Minibinder variants against a gamma-butyrobetaine hydroxylase-like N-terminal domain-containing protein

The binder covers a set of β-strands and nearby loop and helix residues on its target, a bacterial gamma-butyrobetaine hydroxylase-like N-terminal domain-containing protein. This surface has a hydrophobic patch bordered by acidic side chains. All structures and binding changes described here come from computation, not experiment.

Target sequence: MSNNLSIKDFETMNEFILVSFSDNTESIISLEDLRKNCPCADCAGETDALGNVYKGPPKKLNDHSYQISGLQPVGYYGLRPFWRDGHSTGIFTIELLKELSD

Starting design, a 91-residue minibinder: SLAMKRKLQFVHAMIARITQMLEAKFKRKVRRGELSGGAERRSAQLLVEIKALIAEFRAAIKNMTDETEAATIRLGQKILHKVRELQRLLA

Structure prediction before any mutation:
């Protein structure tokens, strides 16, 4: 990680998460965008050594899939949302969080 | 509660900073002719509304009581929705 960037603070507020970073920048990300861009293997697929992406059948999302029950820091570099549909396998790095805010 | 007041102060600070960044981006896009007339008018209106609501939000947080906490939270949510709309218009 260039610049040793870390997550300074975060909050959830209904349809959004808000994150501040050690460089004094901030991200506001909708829960819809967060869920749609979940990086875990079940959501984004897995890439084999040849570059092929394997994805299982598309998941059925419902209203609870876009509602958050918790948000857990992962070290200083990521956030792990816990969704009301039971999904919790995605870890969002600082780079991804910043990408989703714009 | 004190915990909620601290969270709302954090939200207010973030919204204020992001709104300043979006206003700068808006001015750049206007100068470069990169917005439709409709998008320009809506973005300008949103900036006026957001700035007024940010000031109201700051005051509401400062004076927050148990009875006004829910309304203060709803005010913050209202601002966040408008900021996201502005972000999308300026994307």
């Amino acid at each position: 990680m260039s610049n040793n960037l870390s997550i300074k603070d975060f909050e959830t507020m209904n349809e959004f998460i808000l994150v501040s970073f050690s460089d004094n920048t901030e991200s506001i990300i909708s829960l819809e965008d967060l869920r749609k861009n979940c990086p875990c293997a079940d959501c984004a697929g897995e890439t084999d050594a040849l570059g092929n992406v394997y994805k299982g059948p598309p998941k059925k999302l419902n209203d609870h899939s876009y509602q958050i029950s918790g948000l857990q820091p992962v070290g200083y570099y990521g956030l792990r949302p816990f969704w009301r549909d039971g999904h919790s396998t995605g870890i969002f790095t600082i780079e991804l969080l910043k990408e989703l805010s714009d | 509660s004190l915990a909620m007041k601290r969270k709302l102060q954090f939200v207010h600070a973030m919204i204020a900073r992001i709104t300043q960044m979006l206003e700068a981006k808006f001015k750049r896009k206007v100068r470069r002719g990169e917005l439709s007339g409709g998008a320009e008018r809506r973005s300008a209106q949103l900036l006026v509304e957001i700035k007024a609501l940010i000031a109201e939000f700051r005051a509401a947080i400062k004076n927050m009581t148990d009875e006004t906490e829910a309304a203060t939270i709803r005010l913050g949510q209202k601002i966040l929705h408008k900021v996201r709309e502005l972000q999308r218009l300026l994307a």

From helix 1 of the binder, Leu8, Val11, Met14 and Ile18 together cover target Met13, Leu18, Val19 and Ile28. Binder Lys7 and Phe10 lie against target Glu11, and binder Arg17 pairs with target Glu26. From helix 3, Leu80 sits on the hydrophobic patch, with Gln77, His81, Arg84 and Gln87 making contacts around it. Each variant is built from and compared with the working design, the best so far, which is initially the starting design.

Variant 1. H81K, in helix 3, leaves predicted affinity about the same. The histidine's hydrogen bond to target Glu15 becomes a salt bridge, and both side chains rest on target Phe16. One polar contact appears to stand in for the other, and the replacement is not kept.

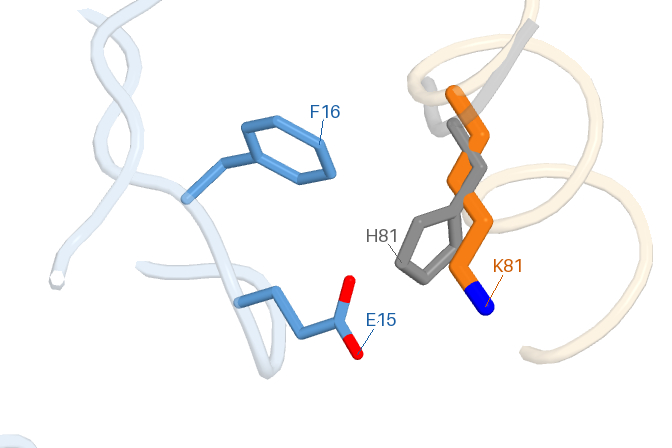
H81K beside target Glu15 and Phe16, with the old side chain in gray, the new one in orange and target residues in blue. The close-ups each come from a single predicted structure, whose polar contacts are dashed; a bond that most other predictions lack is treated as absent in the text.

Variant 2. I15W with R17N, both in helix 1, is predicted to impair binding and is set aside. Binder Ile15 only grazes target Ile28, while Arg17 forms a salt bridge with target Glu26 that neutral asparagine cannot make. Neither new side chain is placed reliably, so this variant alone does not show which is responsible.

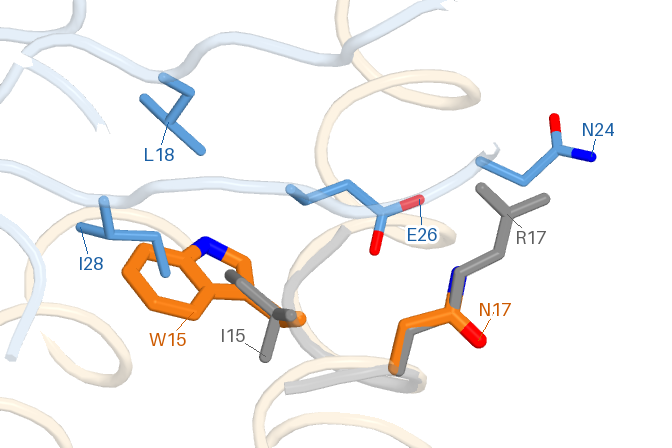
R17N and I15W overlaid on the earlier design's pose, with target Leu18, Asn24, Glu26 and Ile28.

Variant 3. With L8F in helix 1 and I73F in helix 3, predicted binding is essentially unchanged. Binder Phe8 contacts target Met13 as the leucine does, and Phe73 lies against target Met13 and Asn14, where isoleucine hardly reaches Met13. The added aromatic surface brings no evident benefit, and neither replacement is kept.

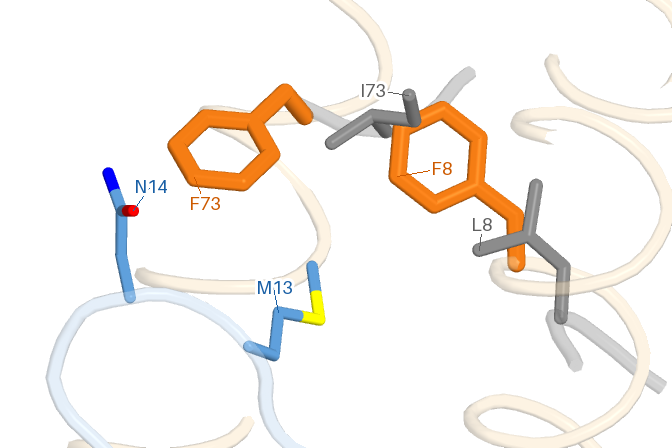
I73F and L8F with target Met13 and Asn14.

Variant 4. Combining L8F with L80F gives lower predicted affinity, and the pair is dropped. Binder Leu80 nestles among target Met13, Phe16, Leu18 and Ile28, whereas the positions of both phenylalanines are uncertain. Since L8F is tolerated in variant 3, L80F is the likelier cause.

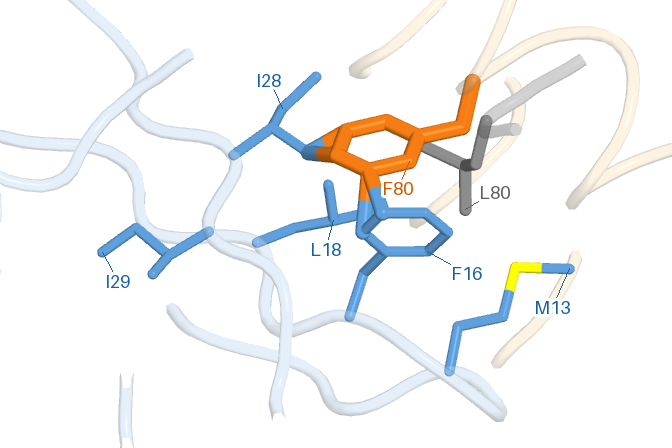
L80F among target Met13, Phe16, Leu18, Ile28 and Ile29.

Variant 5. M21Q in helix 1 and Q87H in helix 3 together make little difference to predicted binding. Binder Met21 has no lasting target contact, and glutamine there adds a hydrogen bond to target Glu26. Binder His87 preserves the hydrogen bond from Gln87 to the backbone of target Ser101. The added bond may merely replace one to water, and the working design stands.

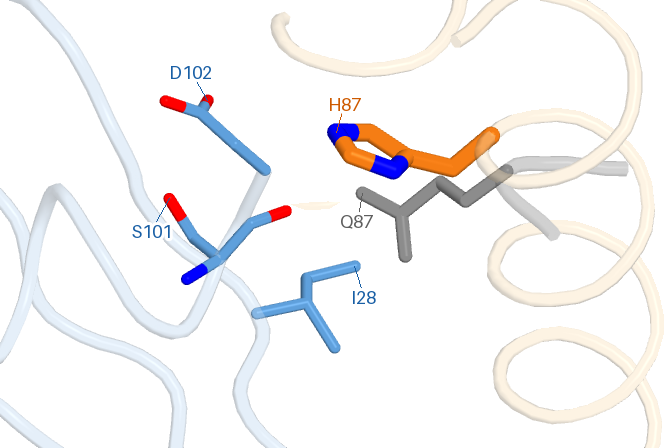
Q87H near target Ile28, Ser101 and Asp102.

Variant 6. L80F alone is predicted to impair binding, which supports the reading of variant 4. Again the ring has no dependable modelled position. It is plausibly too bulky or rigid for the space that leucine fills on the hydrophobic patch, and Leu80 stays.

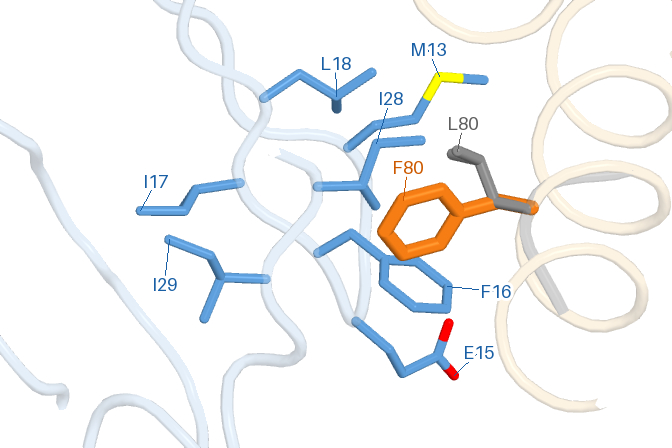
L80F overlaid on the earlier design's pose, with target residues including Met13, Phe16, Leu18 and Ile28.

Variant 7. L80I has about the same predicted affinity as the working design and is not adopted. Isoleucine retains the contacts with target Met13, Phe16 and Leu18 but loses Ile28. The site seems to accept a different branching pattern in an aliphatic side chain of the same size.

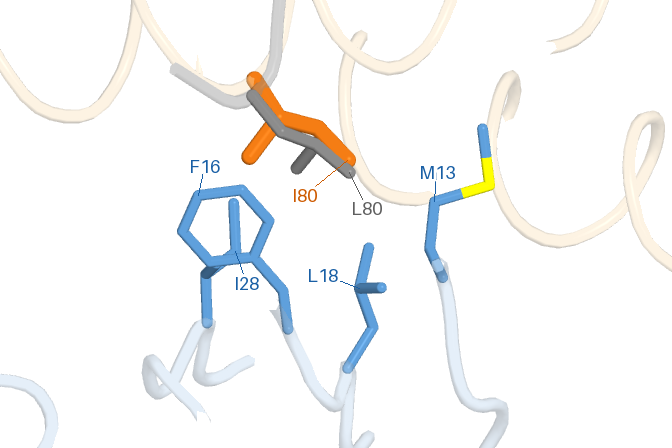
L80I with target Met13, Phe16, Leu18 and Ile28.

Variant 8. R88Y, near the end of helix 3, is predicted to be roughly neutral. Neither arginine nor tyrosine holds a consistent contact with the target in this setting, which probably explains the indifference. The binder retains Arg88.

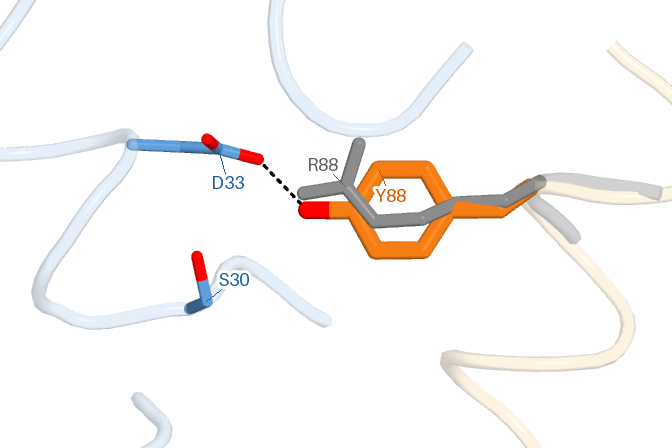
R88Y with target Ser30 and Asp33.

Variant 9. For I15Y with H81F, predicted affinity is lower, and neither is carried forward. Tyrosine puts a large ring where binder Ile15 just brushes target Ile28, and phenylalanine cannot reproduce the hydrogen bond from His81 to target Glu15. Either could matter, and neither ring is located well enough to tell.

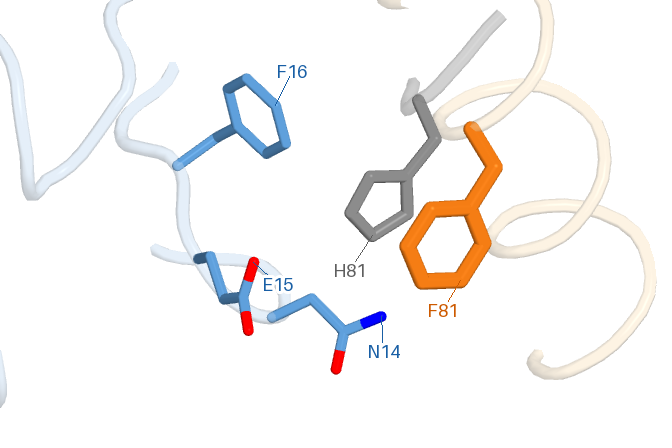
H81F beside target Asn14, Glu15 and Phe16.

Variant 10. R17P leaves predicted binding about level and is not kept. Proline cannot form the arginine's salt bridge with target Glu26 and usually distorts a helix, so the contacts do not explain the result. Its modelled placement is also doubtful, making this weak evidence that proline suits the position.

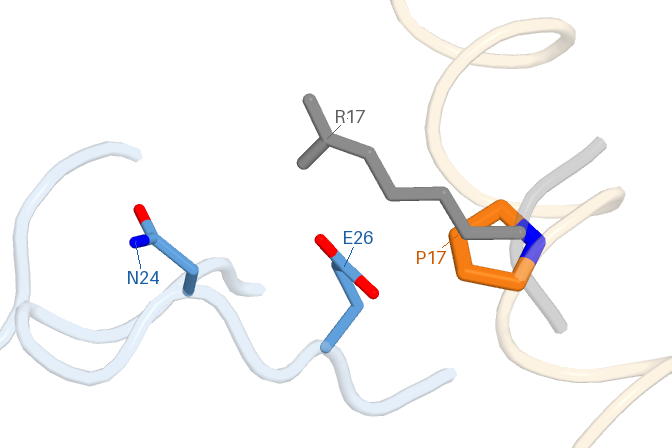
R17P with target Asn24 and Glu26.

Variant 11. I15W by itself is predicted to impair binding, so it could account for variant 2 without R17N. Binder Ile15 makes only glancing contact with target Ile28, and the tryptophan cannot be positioned with confidence. Together with variant 9, this suggests that there is little room for a large ring here. Ile15 remains.

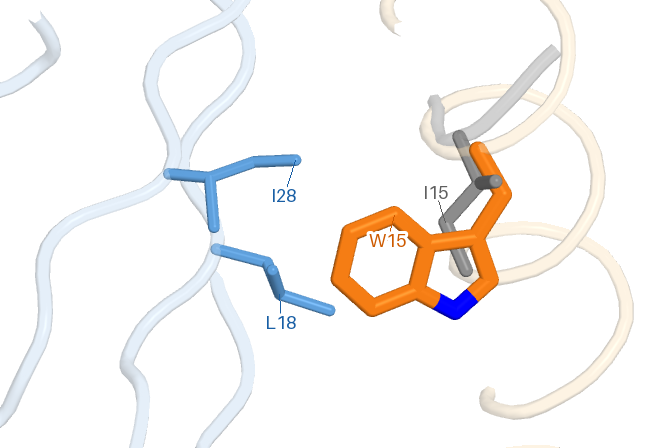
I15W with target Leu18 and Ile28.

Variant 12. I18Y in helix 1 with R84I in helix 3 is predicted to improve binding greatly. Binder Tyr18 keeps the isoleucine's contacts with target Glu26 and Ile28 and extends to Ser101, hydrogen bonding to its backbone. Binder Ile84 gives up the arginine's salt bridge with target Asp33 and hydrogen bond to the Ile28 backbone, but packs against Ile28 as well as Phe16. Binder Gln87 takes over the bonding to that backbone and settles against target Ser101. Better hydrophobic coverage and backbone bonding may both contribute, though the two replacements cannot be credited separately. This becomes the working design.

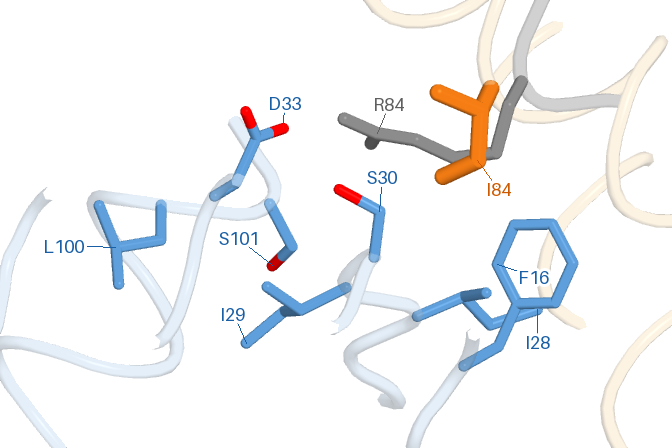
R84I with target residues including Phe16, Ile28, Asp33 and Ser101.

Variant 13. With F10E in helix 1 and L80V in helix 3, predicted affinity is much lower. Binder Phe10 lies across target Asp9, Phe10 and Glu11, whereas glutamate brings a negative charge close to Asp9. Binder Val80 reaches only target Phe16, losing Met13 and Ile28. Other contacts shift too: binder Leu8 leaves target Met13, and binder Arg17 loses a hydrogen bond to the backbone of target Asn24 and approaches the like-charged Lys8. Repulsion and an underfilled patch are both plausible causes, and the pair is discarded.

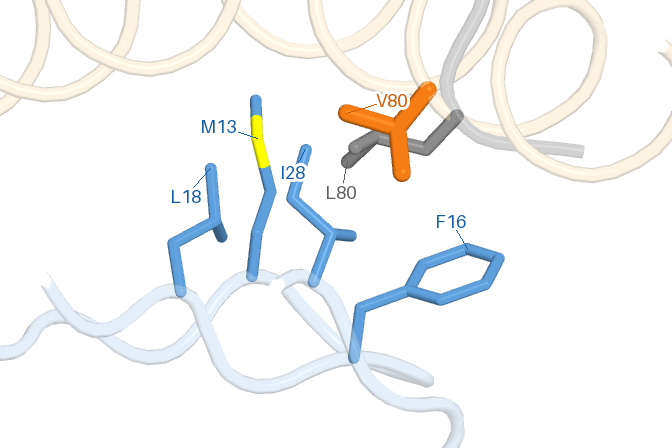
L80V among target Met13, Phe16, Leu18 and Ile28.

Variant 14. F10R gives higher predicted affinity and joins the working design. In place of the ring's packing, arginine forms salt bridges with target Asp9 and Glu11. Binder Val11 and Met14 also gain contact with Glu11, and Leu80 with target Leu18, although binder Arg17 loses its bond to the backbone of target Asn24. Charge complementarity is the likely reason, consistent with the opposite outcome for the variant carrying glutamate here.

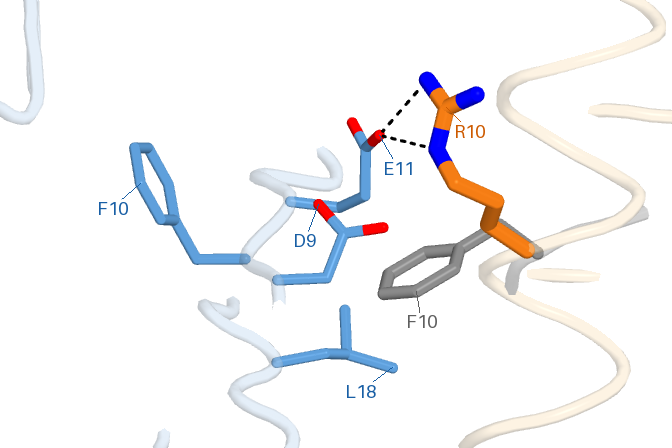
F10R with target Asp9, Phe10, Glu11 and Leu18.

Variant 15. H81F on its own has no appreciable effect on predicted binding and is not retained. Phenylalanine still rests on target Phe16 but lacks the hydrogen bond to Glu15, so that bond appears dispensable. This points toward I15Y as the problem in variant 9, although the working design has changed since then.

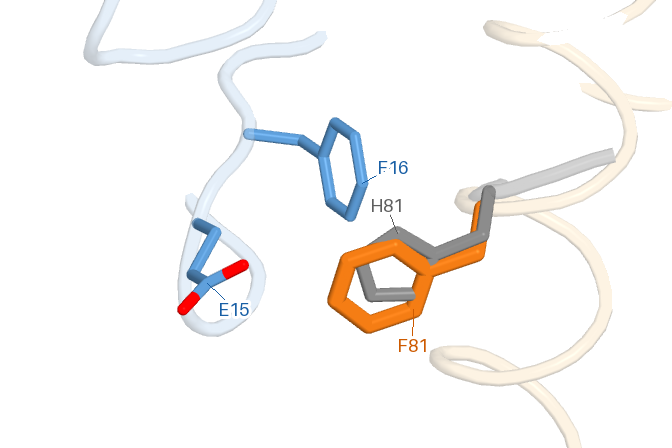
H81F with target Glu15 and Phe16.

Variant 16. Y18R in helix 1 with Q77E in helix 3 is predicted to improve binding, and both are carried forward. Binder Arg18 preserves the tyrosine's contacts with target Glu26, Ile28 and the Ser101 backbone, and adds a salt bridge with Asp102. Binder Glu77 touches target Asn14 just as glutamine does. Elsewhere, binder Ile84 gains target Ile29, and His81 loses its hydrogen bond to target Glu15. The new salt bridge is a reasonable explanation, but neither replacement is tested alone.

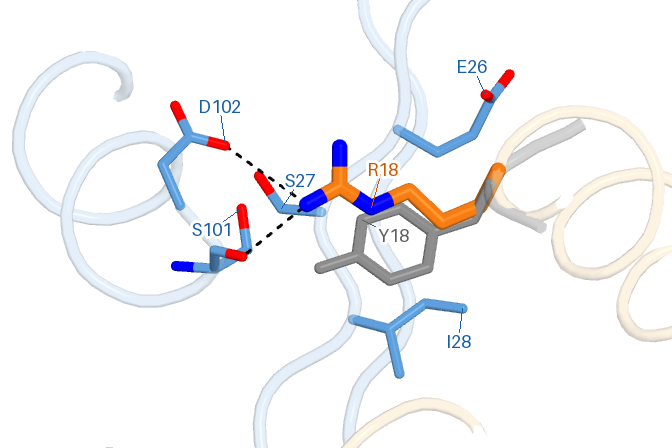
Y18R with target Glu26, Ser27, Ile28, Ser101 and Asp102.

Variant 17. R17K with E77R lowers predicted affinity, so the working design is unchanged. Binder Lys17, like the arginine, pairs with target Glu26 and lies near target Lys8. Binder Arg77 stays on target Asn14 and adds a salt bridge with Glu15, to which binder His81 regains its hydrogen bond. These contacts look favorable and leave the decline unexplained.

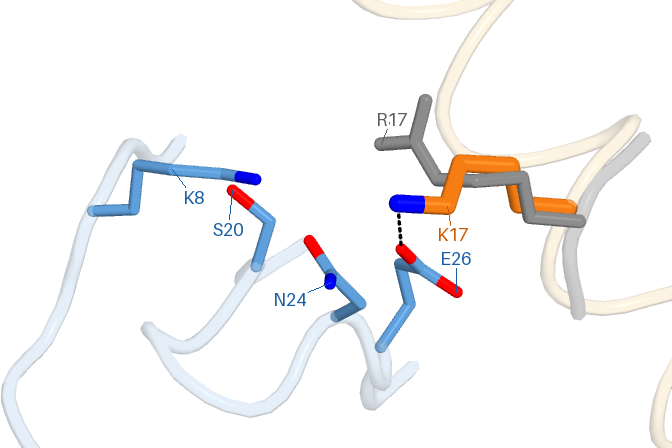
R17K with target Lys8, Ser20, Asn24 and Glu26.

The best design overall is variant 16. It differs from the start by F10R, I18R, Q77E and R84I, its predicted affinity is much higher, and its interface is modelled with confidence.

Final design: SLAMKRKLQRVHAMIARRTQMLEAKFKRKVRRGELSGGAERRSAQLLVEIKALIAEFRAAIKNMTDETEAATIRLGEKILHKVIELQRLLA

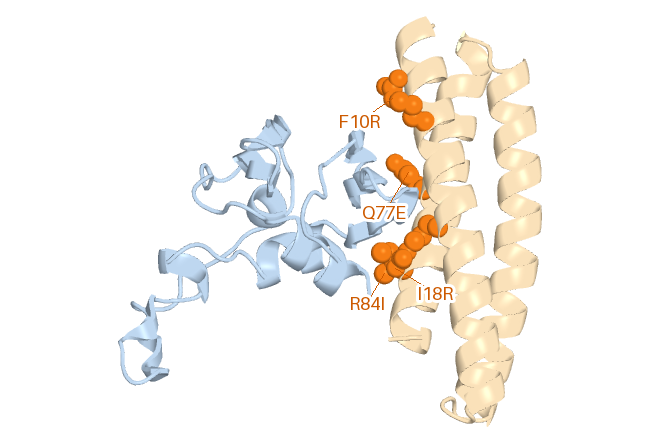
The final complex, with the target in pale blue, the binder in pale orange and side chains that differ from the start as orange spheres.

Against this target, the predictions favor an aliphatic center with positive charge at its edges. Binder Leu8, Val11, Met14, Leu80 and Ile84 cover the patch formed by target Met13, Phe16, Leu18 and Ile28. Position 80 suits leucine or isoleucine, and isoleucine at 84 is part of a pair with a large predicted gain.

At the edges, arginine is favored at binder position 10, facing target Asp9 and Glu11. Position 18 appears to suit a long side chain that can hydrogen bond to the backbone of target Ser101, with arginine also reaching Asp102, though this evidence comes from paired replacements. Binder Gln87 bonds to the target backbone at Ile28 and Ser101, while binder Arg17 and Arg88 pair with target Glu26 and Asp33 in the final model. Position 81 tolerates histidine, lysine or phenylalanine against target Phe16.

The predictions argue against phenylalanine at binder position 80, large aromatics at 15, and glutamate at 10 combined with valine at 80. Positive charge is not rewarded everywhere, since neither variant that adds a salt bridge to target Glu15 is predicted to improve binding.